Designing a minibinder against an Acetobacter mobilization protein

An arginine stands out in this site on the Acetobacter mobilization protein: it sits on a helix in a strongly basic patch and meets both acidic and aromatic side chains of a 79-residue starting minibinder. All structures and binding outcomes here are computed, and none has been checked by experiment.

Target sequence: MRRDVAERLLDAEAEVERAELRVRLAQAKAEQARCRVEKLRARTQRNEARRKIVLGSVILLAPPEAYEEVLSELLPLMRESDRALVTSSSEGDNHRRDTQRKAILGGAFITAARDRGDFRELLNTLIRCLERPHDIALFKGWTL

Starting binder: SLKEALEFYQEFFNVDPEELEDDPELIADFLYFLDEEGSPEDREGAQPYIDIVNDPDFDEDFEEAGEDFLEDFGELFKQ

Backbone model:
Amino acid sequence: MRRDVAERLLDAEAEVERAELRVRLAQAKAEQARCRVEKLRARTQRNEARRKIVLGSVILLAPPEAYEEVLSELLPLMRESDRALVTSSSEGDNHRRDTQRKAILGGAFITAARDRGDFRELLNTLIRCLERPHDIALFKGWTL
Amino acid sequence: SLKEALEFYQEFFNVDPEELEDDPELIADFLYFLDEEGSPEDREGAQPYIDIVNDPDFDEDFEEAGEDFLEDFGELFKQ
Repeated sequence: MRRDVAERLLDAEAEVERAELRVRLAQAKAEQARCRVEKLRARTQRNEARRKIVLGSVILLAPPEAYEEVLSELLPLMRESDRALVTSSSEGDNHRRDTQRKAILGGAFITAARDRGDFRELLNTLIRCLERPHDIALFKGWTL
Repeated sequence: SLKEALEFYQEFFNVDPEELEDDPELIADFLYFLDEEGSPEDREGAQPYIDIVNDPDFDEDFEEAGEDFLEDFGELFKQ
């Protein structure tokens, strides 16, 4: 089948336009994928911080003898400013400072558990003992 | 106050104020945080909403119930 040059030119121009549209669509899909990745990364970072707070809470509720023993092993893993915050008097403190203490304790505990099997076993035991549904969900599928 | 608690949450978790206003998942996360770490006063002020997110039937994806939840939550911060 033969077409004149004008028809062939129009067909070629339409093909270019369709190709350009496909490029714009692919770019839009890539942008959507980037946004999803950014949201998932932010959620991962928030969940990491929440895990530290939860673990710190459990440590702070331990019997005094167990708490003091664990604390003595975690203090060397902390920065000096963090040790000062954790060991300072909590009398008259607000809940924000308590949250910060919990996060520091939980962070140091995780660090210890990466290096020491005894702390890893304690960590796994504490996770199994979590009672709140949201706390349990935070550790679902989580590993050191 | 609830406003101060929200500011602390945003600073601690690096959440932009713009993200929170339009994201039911982030609002629910703040309520979970408030239930766990909030003062008794702040928890009491938000207790109806804390009860909503702790309900076993709560839709975590927010596909079907998000807008009413967002509007009601916004009313908590009008002082």

That arginine is target Arg50, paired with Asp29 and Glu36 on the binder's third helix and flanked by Phe13 from its first. Each step is compared with the parent, meaning the best design so far.

The first step is Glu37Phe in binder helix 3, and predicted affinity is far lower. The glutamate forms a salt bridge with target Lys102, hydrogen bonds to target Thr99 and rests against target Ile53. A phenyl ring can supply neither polar interaction, which probably explains why the variant has no reliable binding pose.

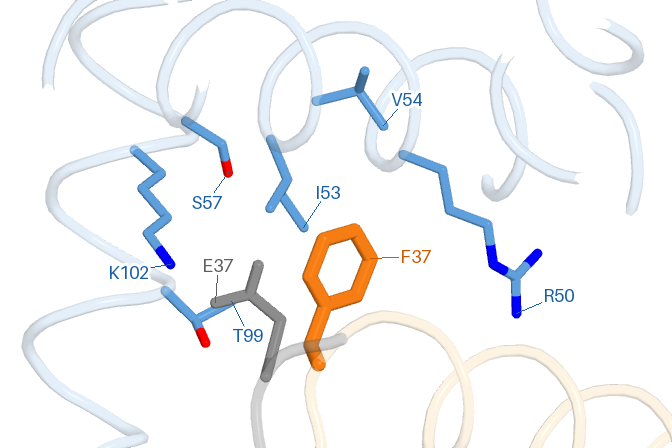
Glu37Phe, with the old side chain in gray, the new one in orange and target residues, including Ile53, Thr99 and Lys102, in blue. Only one of the repeated predictions is pictured each time, with dashes for its possible hydrogen bonds; only those that persist from model to model count as bonds in the text.

Glu25Asp/Asp29Asn, on the same helix, underperforms in silico. In the parent, these acids pair with target Arg43 and Arg50 respectively. One swap shortens a side chain and the other removes a charge, but the variant's placement is uncertain and this step cannot separate their effects.

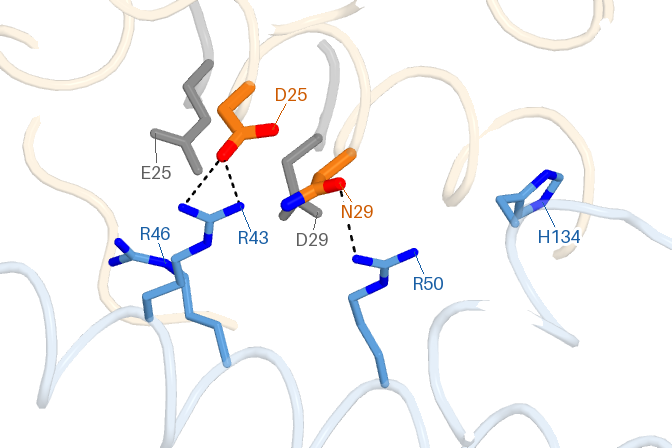
Glu25Asp/Asp29Asn with target Arg43, Arg46, Arg50 and His134.

Leu26Gln/Phe33His/Gly38Tyr is expected to be a much weaker binder. Binder Leu26 lies against target Arg46 and binder Phe33 against target Thr99, while the loop glycine only grazes target His95. No dependable pose emerges. Making the hydrophobic side chains polar could be costly, as could putting a large ring in place of a flexible glycine.

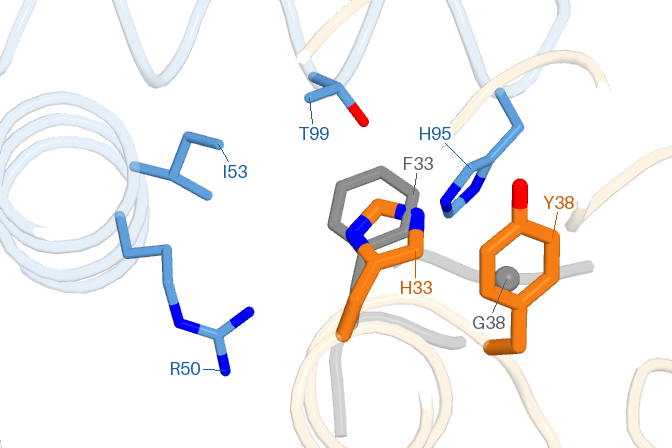
Phe33His and Gly38Tyr with target Arg50, Ile53, His95 and Thr99.

Next, Glu18Ser/Glu36Tyr/Glu37Phe is computed to be strongly unfavorable. Binder Glu18, in helix 2, has no lasting target contact, whereas binder Glu36 pairs with target Arg50 and touches target Arg132. The new contacts cannot be trusted, and since Glu37Phe causes a large loss alone, little can be learned about its companions.

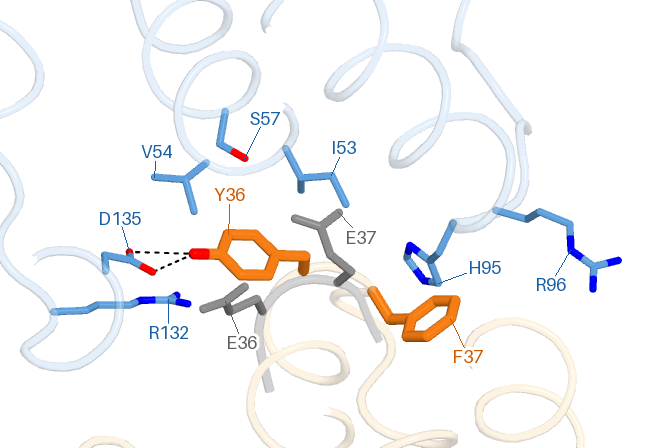
Glu36Tyr and Glu37Phe with target Ile53, His95, Arg132 and Asp135.

With Glu37Met, predicted affinity is much lower. Methionine is flexible and close to glutamate in size, yet the binder again fails to settle convincingly. This suggests that the trouble goes beyond bulk, and that target Thr99 and Lys102 need a suitable polar partner.

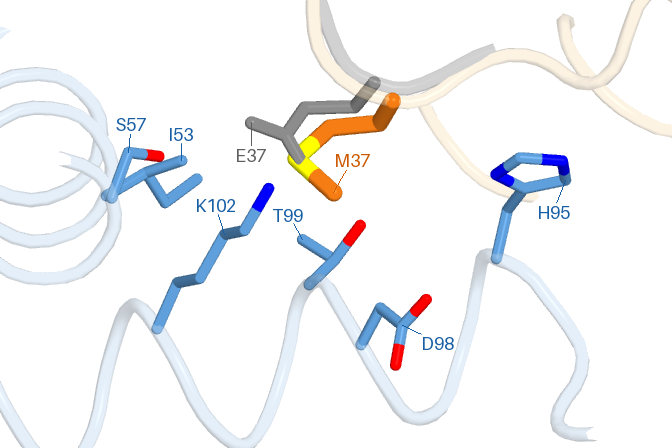
Glu37Met with target Ile53, Asp98, Thr99 and Lys102.

Glu4Arg/Leu26Arg/Ser39Arg underperforms badly in silico. In the parent, Glu4 brushes target Arg96, Leu26 leans on target Arg46 and Ser39 on target His95. Adding arginines opposite such a basic surface plausibly causes repulsion, although there is no trustworthy pose to show it.

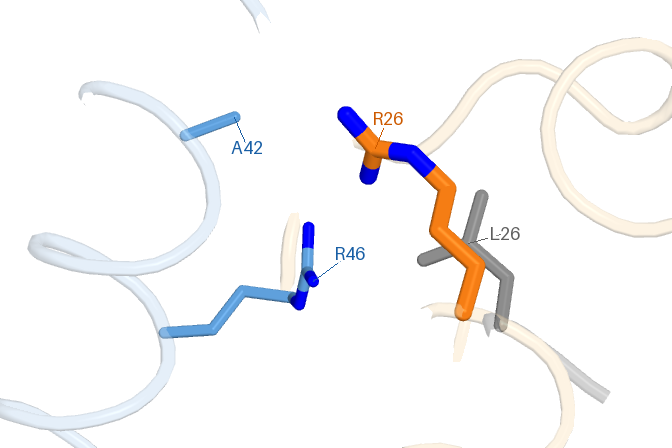
Leu26Arg with target Ala42 and Arg46.

Glu25Asp alone leaves predicted affinity about the same, and the parent stays. The shorter acid loses its salt bridge with target Arg43, so that pairing looks dispensable here. The earlier loss with Glu25Asp/Asp29Asn therefore probably comes from Asp29Asn, alone or in combination.

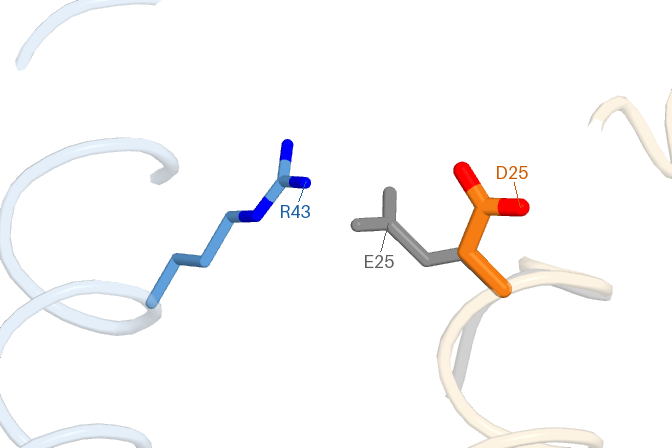
Glu25Asp with target Arg43.

Glu25Arg/Glu37Ile is expected to be a weaker binder. It puts a positive charge where the parent pairs with target Arg43, and a branched hydrocarbon where the parent pairs with target Lys102. Either could hurt, and the bound arrangement is too uncertain to say which does.

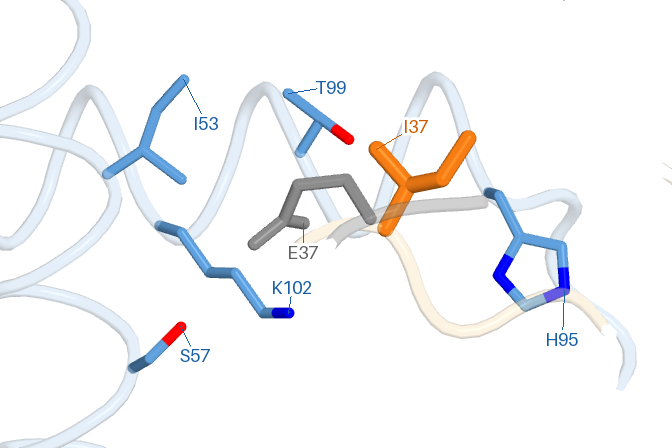
Glu37Ile with target Ile53, His95, Thr99 and Lys102.

The swap Glu37His is computed to be unfavorable. Histidine can form hydrogen bonds, but it offers target Lys102 no negative charge, and it too yields no credible pose. Polarity alone apparently cannot replace glutamate's reach and charge.

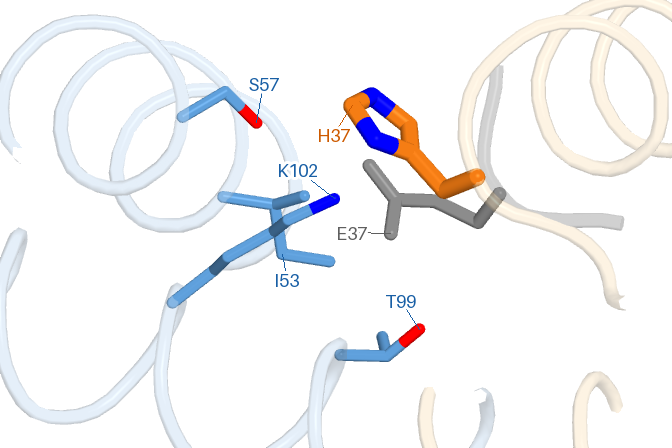
Glu37His with target Ile53, Ser57, Thr99 and Lys102.

With Tyr9Phe, in binder helix 1, predicted affinity is higher, and this design becomes the parent. Either ring only skims target Arg46, so the direct contact does not explain the gain. Elsewhere, binder Asp29 gains a salt bridge with target Arg43, binder Tyr32 meets target Arg50, and binder Asp35 gains a backbone hydrogen bond with target Arg132, which binder Glu36 stops touching. Removing the hydroxyl may let helix 3 seat differently.

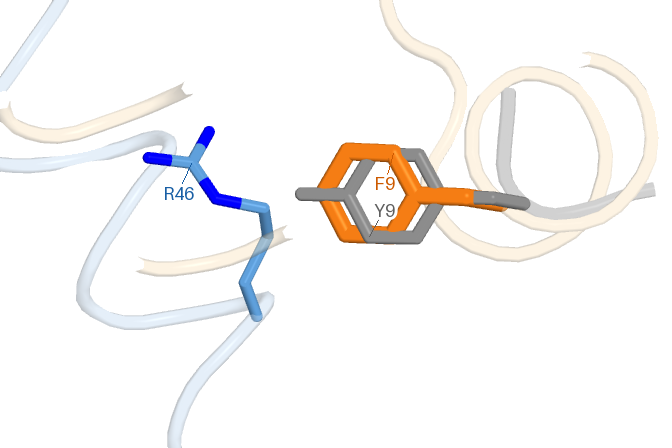
Tyr9Phe with target Arg46.

The modelled interface deteriorates with Gly45Glu/Asp61Lys/Leu70Tyr. These binder positions, in loops and helix 5, make no persistent target contact before or after, so the effect is presumably indirect. Hydrogen bonds from binder Asp35 to target Arg132 and from binder Glu37 to target Ser57 disappear, although binder Asp29 picks up a salt bridge with target Arg50 relative to the parent.

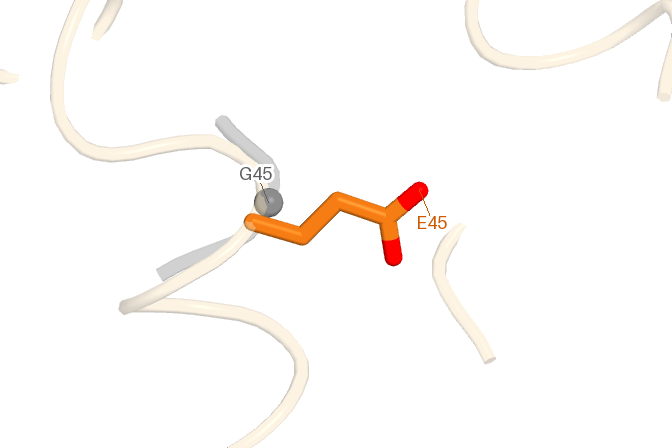
Gly45Glu, with no target residue near enough to draw.

Tyr32Met/Glu36Asn/Val53Ile outperforms the parent in silico, and all three swaps are carried forward. Methionine keeps the tyrosine's contacts with target Arg50 and His134. Binder Glu36 reaches those same residues but sits near the like charge of target Asp135; asparagine gives up those contacts and hydrogen bonds to that aspartate instead. In binder helix 4, the larger Ile53 now reaches target His134, and neighboring Asn54 meets target Pro133.

Relieved repulsion and wider packing are both plausible causes, though no swap is tested alone. The hydrogen bond from binder Glu37 to target Ser57 is lost here too, so it seems not to be essential.

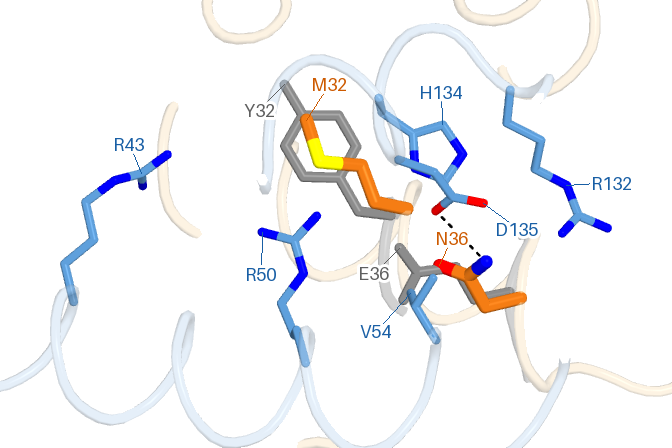
Tyr32Met and Glu36Asn with target Arg50, Arg132, His134 and Asp135.

Leu20Tyr/Ile27Val is expected to be a stronger binder and becomes the new parent. Neither position, in helices 2 and 3, holds a target contact with its old or new side chain. Binder Glu25 gains a backbone hydrogen bond with target Arg43, while the binder's own Arg43 comes near the like charge of target Arg132. These mixed changes do not clearly account for the gain, which might come from packing within the binder.

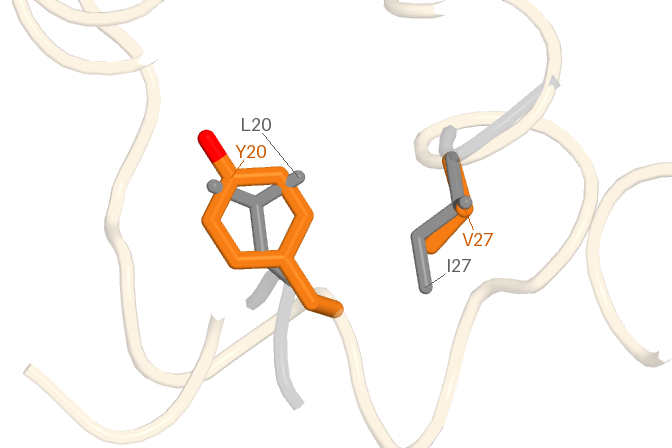
Leu20Tyr/Ile27Val, with no target residue within drawing distance.

For Glu25Asp/Phe33Tyr/Glu37Gln, predicted affinity is lower. Binder Asp25 touches target Arg43 without the salt bridge or backbone hydrogen bond, and binder Tyr33 hardly reaches target Thr99. Glutamine preserves much of the glutamate's network with target Ile53, His95 and Thr99, but the salt bridge to target Lys102 becomes a hydrogen bond. Each conservative swap erodes something, so the cost may be shared.

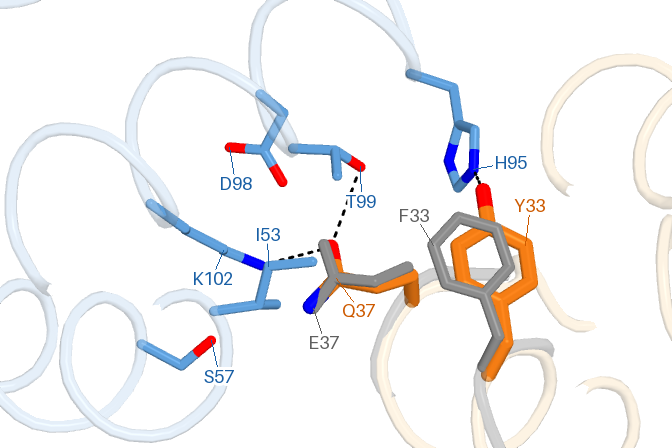
Phe33Tyr and Glu37Gln with target Ile53, His95, Thr99 and Lys102.

Lys78Glu is computed to be neutral and is not kept. Neither side chain engages the target from this spot in binder helix 5. Extra negative charge seems to do little without a partner, even against a basic site.

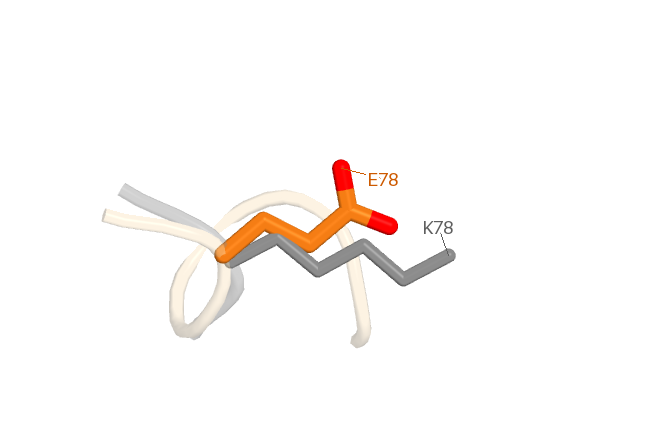
Lys78Glu, with no target residue close enough to show.

With Asn54Tyr/Glu60Trp, the modelled interface deteriorates sharply. Binder position 54 trades its contact with target Pro133 for packing and a hydrogen bond on target His134, while binder Asp35 loses its hold on that histidine. The loop glutamate's salt bridge with target Lys140 also goes, and tryptophan finds no lasting replacement. Binder Asn36 gains hydrogen bonds to target Arg132 and His134, but the new contacts apparently do not repay the lost ones.

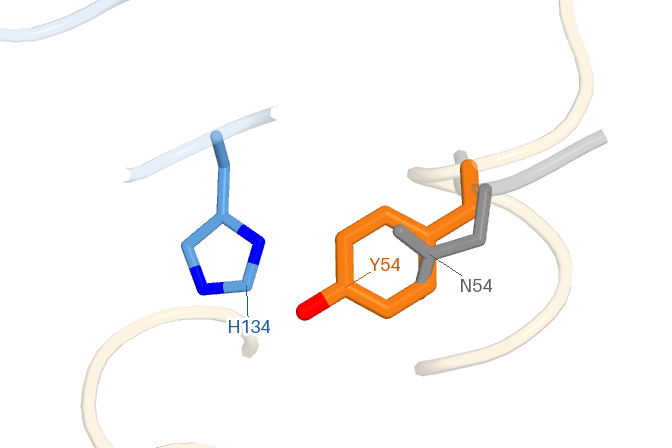
Asn54Tyr with target His134, the old binder laid onto the new pose.

Glu11Leu, in binder helix 1, leaves predicted affinity essentially unchanged, so the parent stands. Leucine loses the salt bridge with target Arg96, but binder Asp42 takes over that pairing and binder Phe12 gains contact with target Gln100. These changes may compensate for the missing acid.

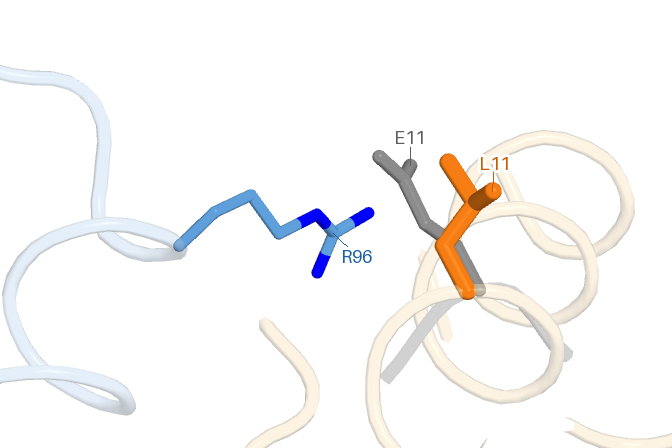
Glu11Leu with target Arg96.

Phe33Gln is computed to be highly unfavorable. The ring rests on target Thr99, whereas glutamine makes no stable contact and the binder shifts. Binder Glu11 loses its salt bridge with target Arg96, binder Phe13 leaves target Arg50, and binder Glu25 loses its backbone hydrogen bond with target Arg43. Such widespread effects from one swap suggest that this phenylalanine helps position both contacting helices.

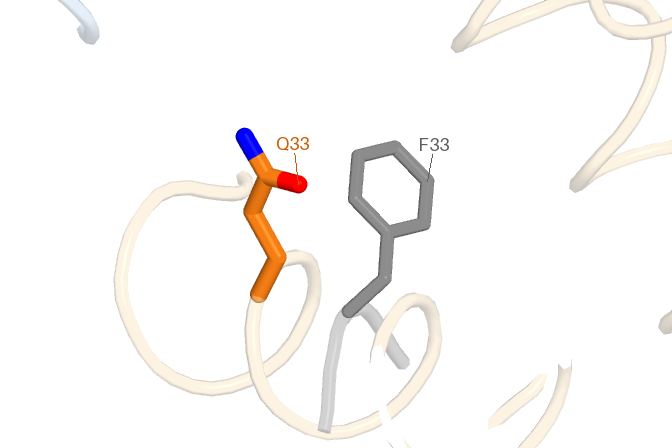
Phe33Gln, with the old binder laid onto the new pose and no target residue near enough to draw.

The best design overall carries Tyr9Phe/Leu20Tyr/Ile27Val/Tyr32Met/Glu36Asn/Val53Ile. It far outperforms the starting binder in silico, and its interface is modelled with confidence.

Final binder: SLKEALEFFQEFFNVDPEEYEDDPELVADFLMFLDNEGSPEDREGAQPYIDIINDPDFDEDFEEAGEDFLEDFGELFKQ

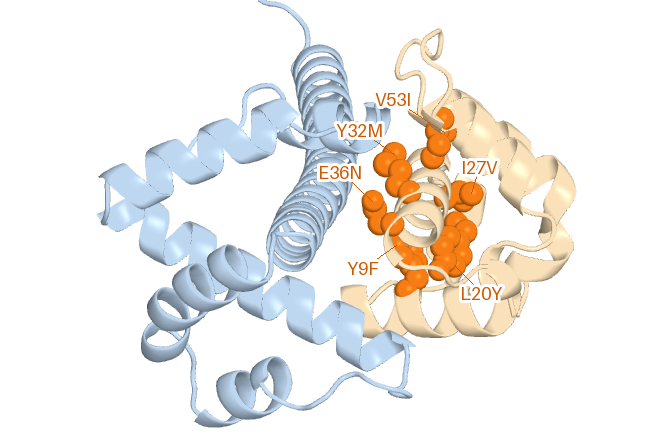
The final complex, with the target in pale blue, the binder in pale orange and side chains that differ from the start as orange spheres.

The predictions favor a binder whose third helix places acids directly opposite the target's basic residues. Binder Glu37 is the clearest case: it serves target Thr99 and Lys102, and every design that replaces it fares worse. Binder Asp29 pairs with target Arg43, Arg46 and Arg50, binder Asp35 with target Arg132, and binder Glu60, from a loop, with target Lys140. The glutamates at binder positions 11 and 25 look more negotiable. Beside target Asp135, the favored design has a neutral asparagine at binder position 36.

Hydrophobic side chains complete the modelled interface. Binder Phe33 sits on target Thr99, binder Phe8, Phe12 and Phe13 cover the surface around target Arg96, Ile53 and Arg50, and binder Met32, Ile53 and Phe62 gather around target His134. Positions with little direct contact can matter too, as phenylalanine at binder position 9 shows. The predictions argue against removing the charge at binder position 37 or making position 33 polar. More tentatively, because those swaps come in groups, they also discourage neutralizing binder Asp29, adding arginines opposite the basic patch, and placing bulky aromatics at binder positions 54 and 60.